# A nanobody against a DUF465 domain-containing protein

The target was a DUF465 domain-containing protein from Betaproteobacteria.

Target sequence: MSNKSHLFPEYRELINELKASDSDFLEIFKQHDELDQQIRNMEHGTERGAHIEIENMKKEKLLLKDALYASLRKASAN

Starting nanobody: EVQLVESGGGLVQAGGSLRLSCAASGFTFKYSITTWYRQAPGKEREWVAAIVFGGTTEYADSVKGRFTISRDNSKNTVYLQMNSLKPEDTAVYYCNVRKILRGGGSENYWGQGTQVTVSS

Here is the predicted structure of the unmutated complex.
């Protein structure tokens, strides 16, 4: 057990492939990482943010994660 | 200058349908997160539906199955199709866009809102 911060460990190789071959996938992946870092900074007091803004950012991060998953499912079915 | 313009609101009888549009100028929806909010008189602004760059969507429970958010990148426009409207859907509807910046940070843009009124 140990994958507390890894997105979709069962798709690790496919993620690396899509990051290299699909520019839209790469962009979504980068946006998810950036938003995650912004949320962490706000929660740990490194950057200030209103409670409601953090909540909305978390919803957005979840939507980006779902978009990545949809791409992975589509690519793995081919 | 970034501008968001909502349109498509109006008066409709319960059970009816409306389609709202959020048209952007000064930037491109392709790399942004778009959310529809609504606010009825005397109430807090309520999150309604969102769409992200990859096309994935999410809805508030109160509108699931009745509302559909979509995006047309060629027209730089996001839509909210509202079916089976109820008097409880009466509100000013706002379009919000978050653009996540390449160097970090993000920008938030709001439209002026469009009124939706559902009569019983």
């Amino acid at each position: 057990m140990s994958n507390k911060s890894h997105l979709f460990p069962e798709y690790r190789e496919l993620i690396n492939e899509l990051k290299a071959s699909d520019s839209d996938f790469l962009e979504i992946f980068k946006q998810h990482d950036e938003l995650d870092q912004q949320i962490r900074n706000m929660e740990h007091g490194t950057e200030r943010g209103a409670h409601i803004e953090i909540e909305n950012m978390k919803k957005e991060k979840l939507l980006l994660k779902d978009a990545l998953y949809a791409s992975l499912r589509k690519a793995s079915a081919n | 200058e970034v501008q968001l313009v909502e349109s498509g609101g109006g008066l409709v009888q319960a059970g009816g349908s409306l389609r709202l549009s959020c048209a952007a100028s000064g930037f491109t929806f392709k790399y942004s997160i778009t959310t529809w909010y609504r606010q009825a008189p005397g109430k807090e602004r309520e999150w309604v539906a969102a769409i992200v760059f990859g096309g994935t969507t999410e809805y508030a429970d109160s509108v699931k199955g009745r509302f559909t958010i979509s995006r047309d990148n060629s027209k730089n426009t996001v839509y909210l199709q509202m079916n089976s409207l109820k008097p409880e859907d009466t509100a000013v509807y706002y379009c919000n866009v978050r653009k996540i910046l390449r160097g970090g940070g993000s920008e938030n843009y709001w439209g002026q809102g469009t009124q939706v009124t559902v009569s019983s």

All structures and changes in binding described here were predicted and scored by computer, without laboratory measurement.

## The CDR2 and CDR3 loops

The first step combined Gly54→Lys and Gly104→Thr in the binder. Gly54 had grazed the target's Ile28, and Gly104 its Glu34 and Gln38. The pair scored level with the starting design, which remained the running best. Lys54 rested against target Asp24, Thr104 found no lasting partner, and binder Gly105 lost a backbone hydrogen bond to target Gln38. Gains and losses may have cancelled.

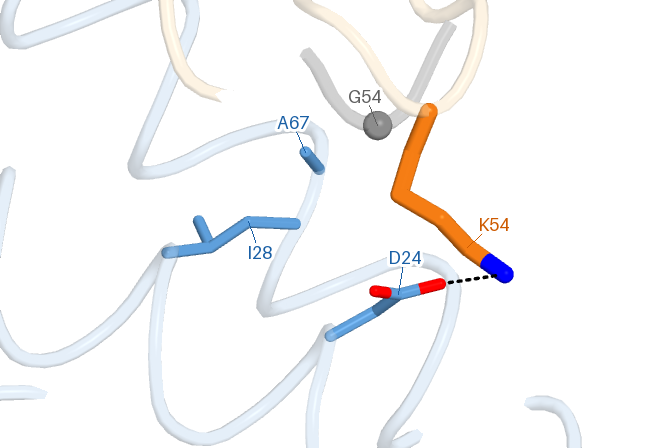
Gly54→Lys, with the old residue in gray, the new one in orange, and target Asp24, Ile28 and Ala67 in blue. These views use one predicted model apiece and draw its polar contacts as dashes; the text goes by what most predictions agree on, which may be fewer bonds.

Glu58→Asp, Arg98→Tyr and Gly104→Ser came next. Glu58 had lain against target Leu63, near the similarly charged Asp66, while Arg98 formed salt bridges with target Glu53 and Glu60; Gly104 made only glancing contacts. The variant scored below the running best and could not be placed reliably on the target. Removing a positive charge from between two carboxylates was a plausible cause, though it was not tested separately.

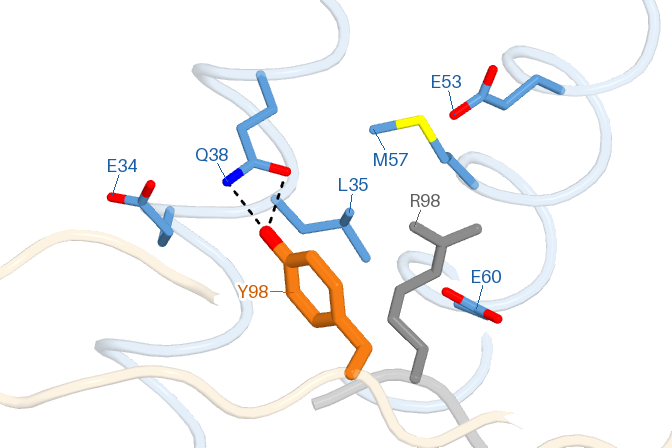
Arg98→Tyr, with target residues including Glu53, Met57 and Glu60.

The single mutation Gly105→Ser altered a residue whose backbone hydrogen-bonded to target Glu34 and Gln38. Its predicted effect was positive, and it was carried forward. Ser105 retained only the bond to Gln38, while binder Thr56 gained one to the backbone of target Leu63. These contacts offered no clear explanation for the gain.

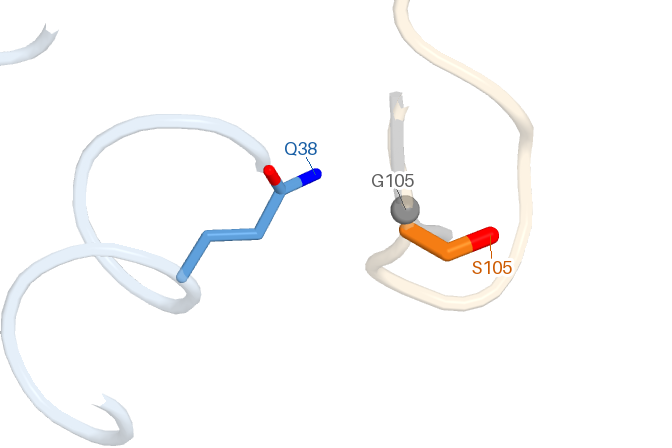
Gly105→Ser beside target Gln38.

Phe53→Leu and Ile100→Met exchanged two hydrophobic side chains. Phe53 had covered target Asp24, Glu27 and Ile28, and Ile100 had sat against target Gln31, Glu34 and Leu35. Superior by the score, this variant became the running best. Both replacements kept those partners. Among other shifts, the backbone of binder Ser106 bonded to target Gln38, and binder Thr56 traded its hydrogen bond with target Leu63 for packing. The fit may have been subtly adjusted, but neither mutation could be credited alone.

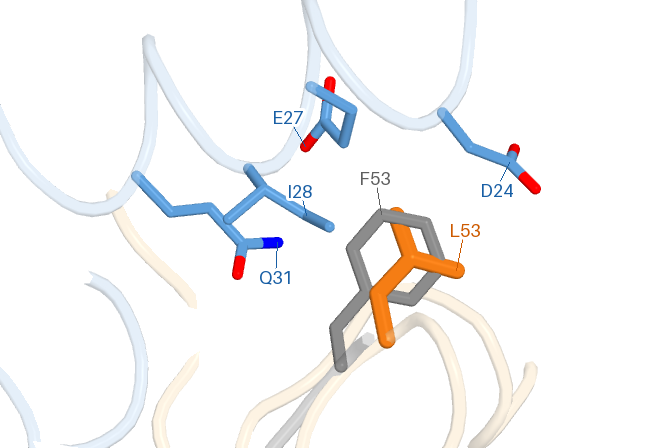
Phe53→Leu with target Asp24, Glu27, Ile28 and Gln31.

## The surface facing target Glu60 and Leu63

Thr35→Lys and Thr57→Leu replaced threonines that only brushed target Glu60 and Leu63, respectively. The pair was expected to hurt binding and was dropped. Lys35 formed a salt bridge with Glu60 and leaned on Leu63, while Leu57 made no stable contact. However, binder Ile33, Tyr37 and Val52 lost their packing against target Glu60, Asn56 and Leu64, respectively. The long lysine may have disturbed more than its salt bridge repaid.

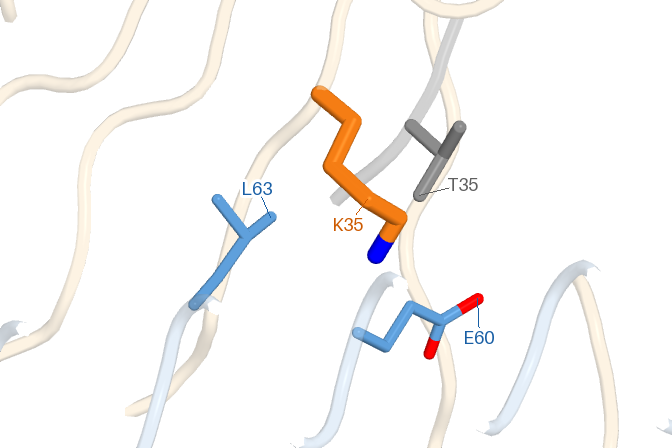
Thr35→Lys with target Glu60 and Leu63.

The next step joined Glu58→Gly to the reversion Met100→Ile. Glu58 had rested on target Leu63, and Met100 on target Gln31, Glu34 and Leu35. The result scored above the running best and replaced it. Ile100 held the same partners, whereas Gly58 hardly reached Leu63. Removing a carboxylate from the edge of an acidic surface might have been worth the lost packing, although the reversion could also have contributed.

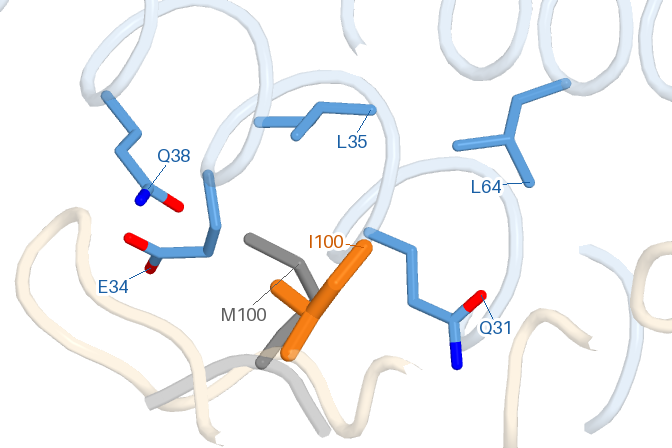
Met100→Ile, with target residues including Gln31, Glu34 and Leu35.

## Loop contacts along the target's helices

Tyr31→Leu was paired with Arg102→Ser. The backbone of Tyr31 had bonded to target Gln31, and Arg102 had stood near another positive charge, target Lys30. The predicted effect was neutral, so neither was kept. Leu31 preserved the hydrogen bond, as suits an interaction made by the main chain, and Ser102 only skimmed target Glu34.

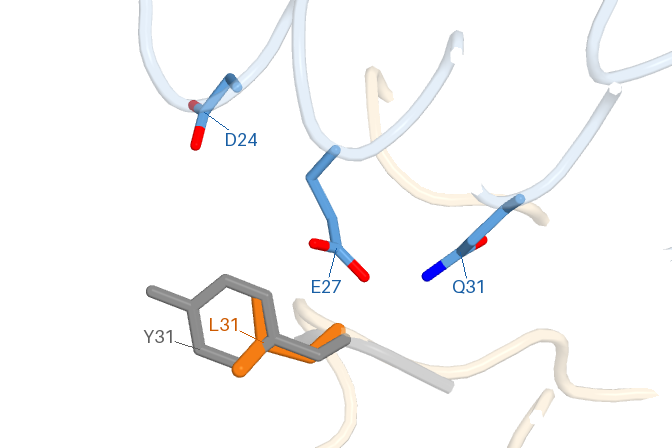
Tyr31→Leu with target Asp24, Glu27 and Gln31.

Thr57→Glu and Leu101→Tyr changed residues in marginal contact with target Leu63 and Glu34, respectively. The variant scored about the same, and the running best stood. The new side chains were just as loosely engaged, which probably explained why added charge and bulk were tolerated.

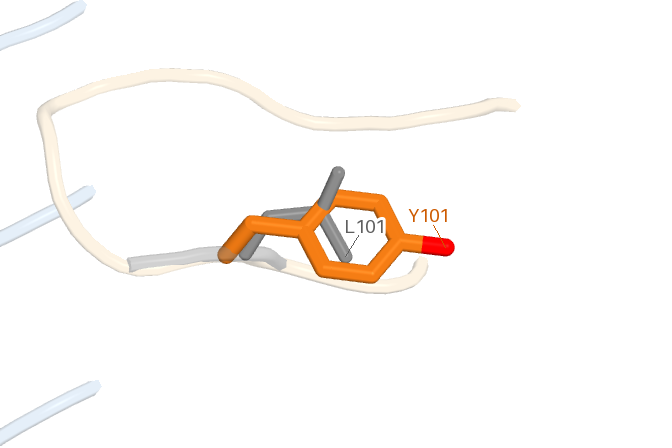
Leu101→Tyr, with no target residue near enough to be drawn.

Leu53→Phe and Thr56→Val followed. Leu53 had lain across target Asp24, Glu27 and Ile28, and Thr56 against target Leu63 and Ala67. The pair was expected neither to help nor to hurt and was set aside. Phe53 met the same residues as leucine had, and Val56 added packing against target Asp66. Either both exchanges mattered little here or their effects offset each other.

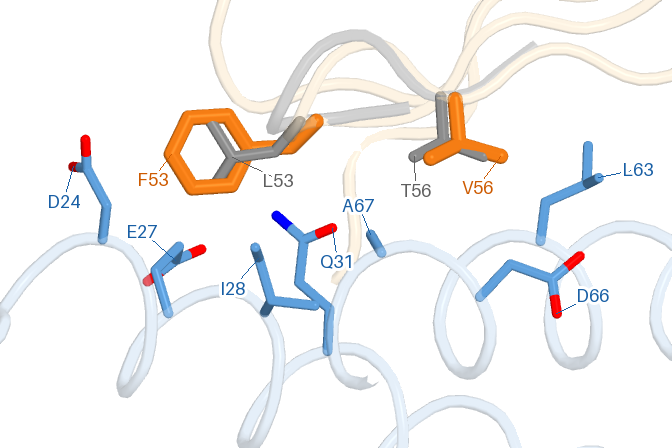
Leu53→Phe and Thr56→Val, with target residues including Asp24, Ile28, Leu63 and Ala67.

Thr35→Tyr and Thr57→Asp revisited the threonines that lightly touched target Glu60 and Leu63. The variant scored far below the running best, and no dependable binding geometry emerged. Since position 57 had already accepted an acidic residue, suspicion fell on the tyrosine. Together with the lysine result, this suggested that position 35 had little room for a large side chain.

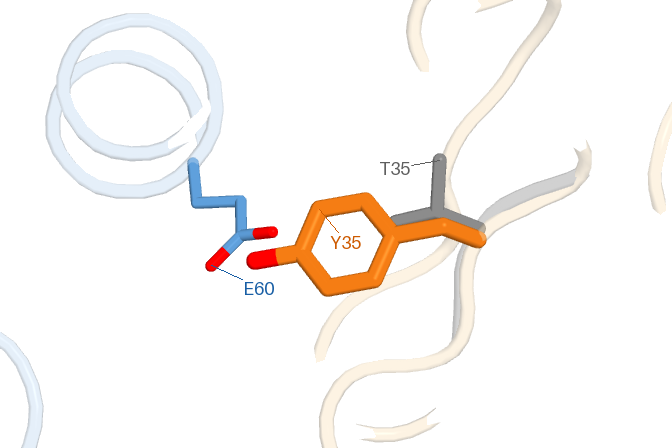
Thr35→Tyr laid onto the earlier design's pose, with target Glu60.

Arg102→Ser was then made alone, removing the positive charge near target Lys30. The score was essentially unchanged, and arginine stayed. Ser102 again made only a faint contact with target Glu34. The apparent repulsion probably cost little, perhaps because long, flexible side chains can turn their charges toward water.

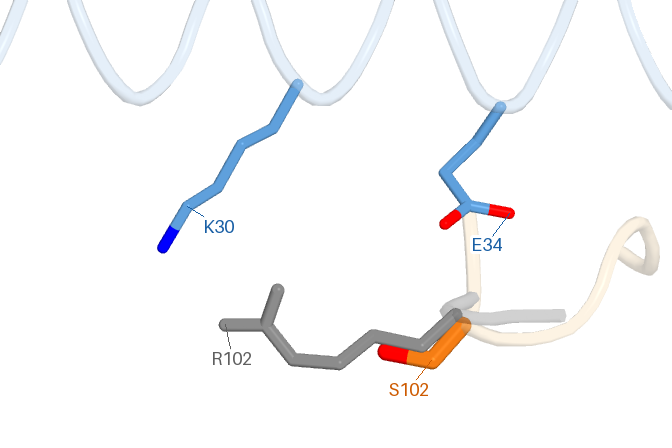
Arg102→Ser with target Lys30 and Glu34.

Ala50→Glu and Gly104→Leu enlarged two small residues. Ala50 had just reached target Leu63, and the backbone of Gly104 now bonded to target Glu34. The predicted effect was strongly negative, and the pair was discarded without a trustworthy model of the complex. Glutamate may have forced bulk and charge against a hydrophobic spot. Leucine might also have distorted CDR3, although threonine at position 104 had been tolerated earlier.

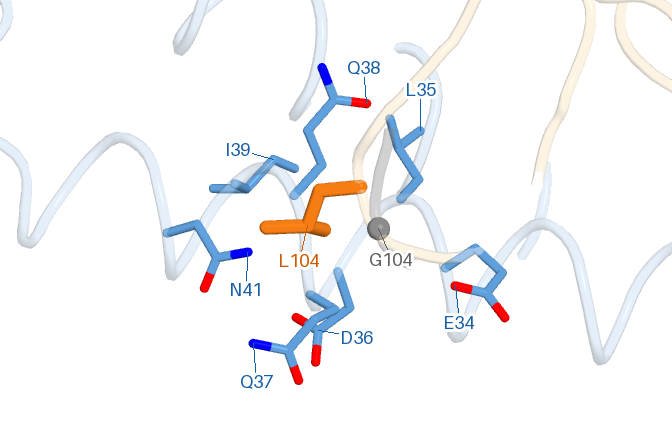
Gly104→Leu laid onto the earlier design's pose, with target residues including Glu34, Gln37 and Gln38.

## CDR1 and the patch around target Asp24

Ser32→Asp and Glu107→Ile involved residues with no persistent contact to the target. This combination was superior by the score, and both mutations were retained. Neither new residue engaged the target, though binder Ile33 regained packing against target Leu64 and binder Thr56 lost it against target Leu63. The contacts did not account for the result; an indirect effect on loop shape was possible.

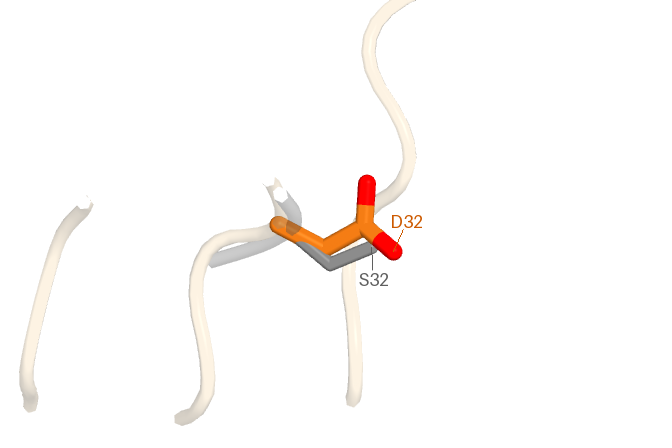
Ser32→Asp, with no target residue close enough to be shown.

Phe29→Ile, Tyr31→Leu and Thr56→Val arrived together. Phe29 had lacked a regular partner, Tyr31 had bonded through its backbone to target Gln31, and Thr56 had rested on target Ala67. The set was expected to help and became the running best. Ile29 stayed out of contact, Leu31 kept the bond, and Val56 spread over target Leu63, Asp66 and Ala67, a largely nonpolar patch suited to valine. Binder Lys30 also gained a salt bridge to target Asp24, hinting that CDR1 had shifted. Leu31 and Val56 had each appeared in neutral pairs, so the gain may have depended on Ile29 or on the combination.

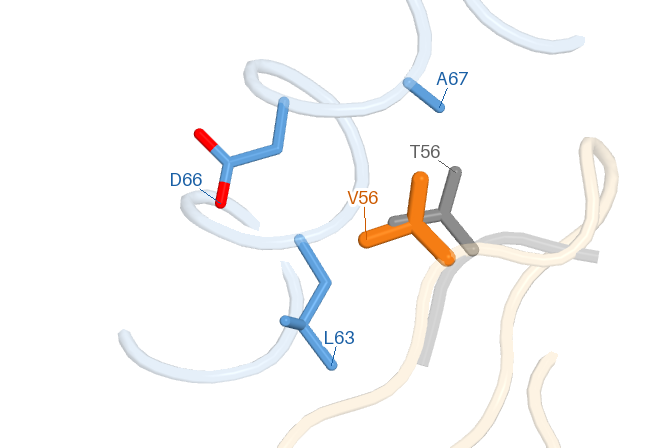
Thr56→Val with target Leu63, Asp66 and Ala67.

Leu53→Gln and Gly103→Leu altered the leucine covering target Asp24, Glu27 and Ile28 and a glycine that grazed target Glu34. Inferior by the score, the variant was not kept. Leu103 gained a backbone hydrogen bond to Glu34, but Gln53 no longer lay against Asp24, and binder Lys30 lost its salt bridge there. As both leucine and phenylalanine had covered the whole patch, position 53 seemed to prefer a hydrophobic side chain, though Leu103 may have shared the blame.

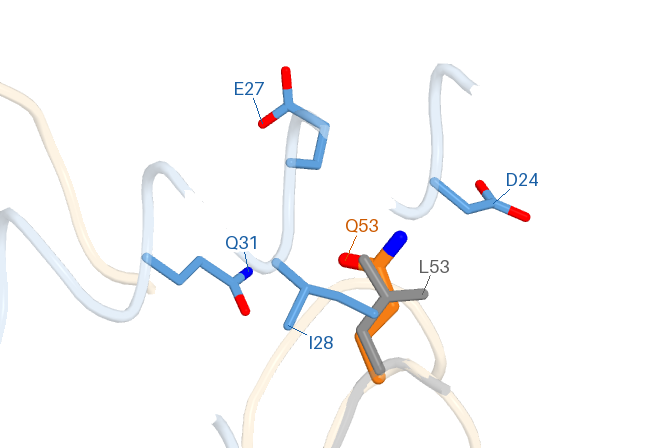
Leu53→Gln with target Asp24, Glu27, Ile28 and Gln31.

Lys30→Arg and Thr34→Val were conservative changes to the partner of target Asp24 and to a threonine with no regular contact. They scored on a par with the running best, which was retained. Arg30 made the same salt bridge and Val34 remained disengaged, suggesting that either basic residue could serve at position 30.

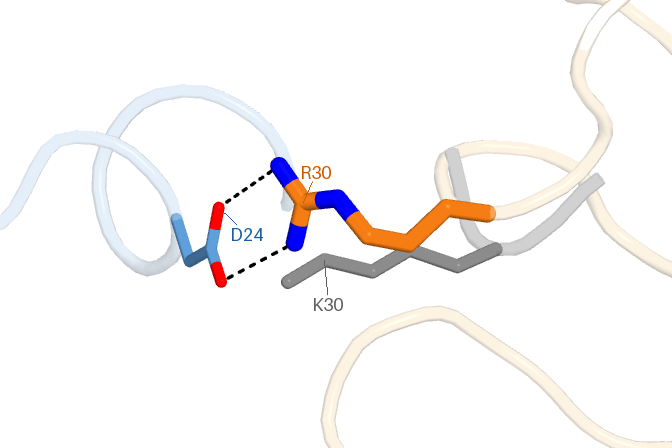
Lys30→Arg beside target Asp24.

## Around target Leu63 and Gln38

Another step combined Ala50→Phe, Val56→Lys and Leu101→His. Ala50 had brushed target Leu63, Val56 had covered target Leu63, Asp66 and Ala67, and Leu101 had skimmed target Glu34 and Gln38. The variant was far inferior by the score and was rejected. Phe50 pressed against target Lys59, Glu60 and Leu63, Lys56 kept valine's partners, and the backbone of His101 bonded to Gln38. Meanwhile, binder Trp47, Leu53 and Arg102 lost packing against target Asn56, Asp24 and Lys30, respectively. The ring may have wedged the surfaces apart, consistent with the earlier enlargement of Ala50, but lysine on a nonpolar patch was also suspect.

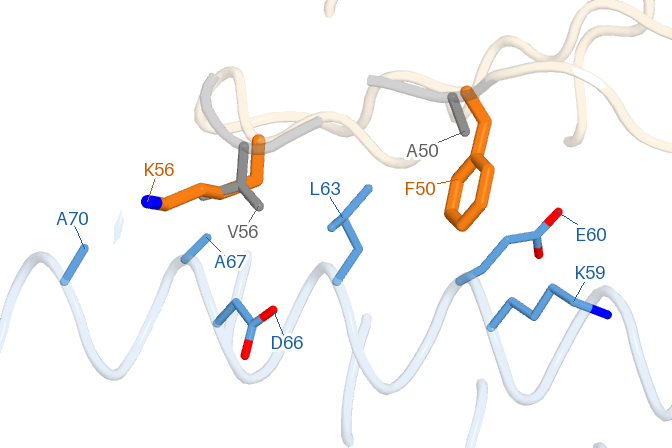
Val56→Lys and Ala50→Phe, with target residues including Lys59, Glu60, Leu63 and Asp66.

Ser105→Gly reverted a residue whose backbone bonded to target Gln38. No appreciable change in binding was predicted, and serine stayed. Glycine made the same bond, which needed no side chain. Serine's earlier advantage therefore appeared to depend on the surrounding sequence.

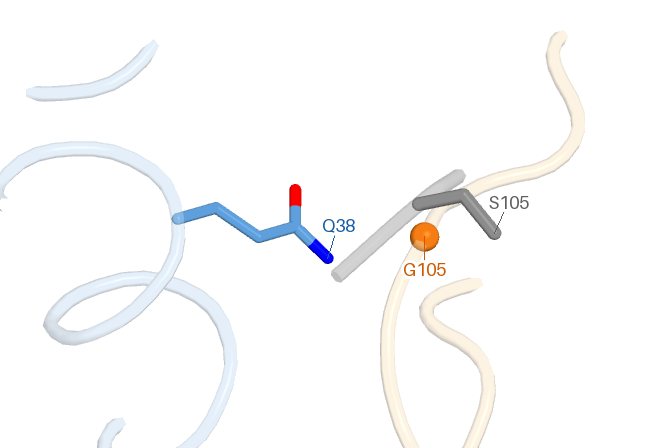
Ser105→Gly beside target Gln38.

Gly58→Met and Ser106→Val replaced a glycine at the fringe of target Leu63 and a serine hydrogen-bonded to target Gln38. The predicted effect was negative, leaving the running best in place. Met58 settled against target Lys59, Leu62 and Leu63, but Val106 only grazed target Met57, and binder positions 105 and 106 both lost their bonds to Gln38. Those losses may have outweighed the added packing, or methionine may itself have fitted poorly.

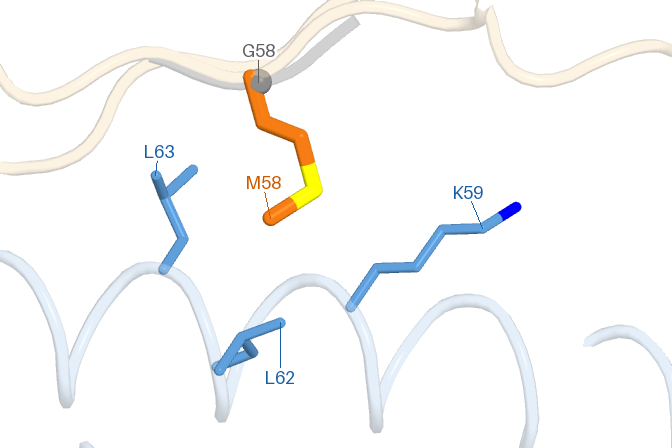
Gly58→Met with target Lys59, Leu62 and Leu63.

## The interface as a whole

The best design overall scored far above the start, and its interface was predicted with confidence. It carried Phe29→Ile, Tyr31→Leu, Ser32→Asp, Phe53→Leu, Thr56→Val, Glu58→Gly, Gly105→Ser and Glu107→Ile.

Final nanobody: EVQLVESGGGLVQAGGSLRLSCAASGFTIKLDITTWYRQAPGKEREWVAAIVLGGVTGYADSVKGRFTISRDNSKNTVYLQMNSLKPEDTAVYYCNVRKILRGGSSINYWGQGTQVTVSS

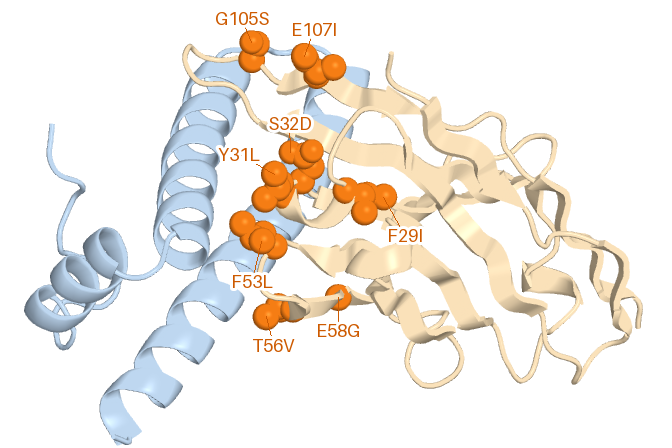
The final complex, with the target in pale blue, the binder in pale orange and side chains that differ from the start as orange spheres.

The predictions favored moderately sized hydrophobic side chains against the target's helices: binder Leu53 on target Ile28 and its acidic neighbors, Val52 and Val56 around target Leu63, and Ile100 by target Leu35. Binder Ile33 and Trp47, never varied, added packing against target Glu60 and Lys59. Basic residues at binder positions 30 and 98 paired with target Asp24 and Glu60. Hydrogen bonds ran from the backbone at position 31 to target Gln31, and from small residues at 104 to 106 to target Glu34 and Gln38.

The changes to avoid were inferred from combined mutations and so remained tentative. The predictions disfavored large side chains at binder positions 35 and 50, even when they added contacts, as well as a polar residue at 53, the loss of Arg98, and changes that detached CDR3 from target Gln38.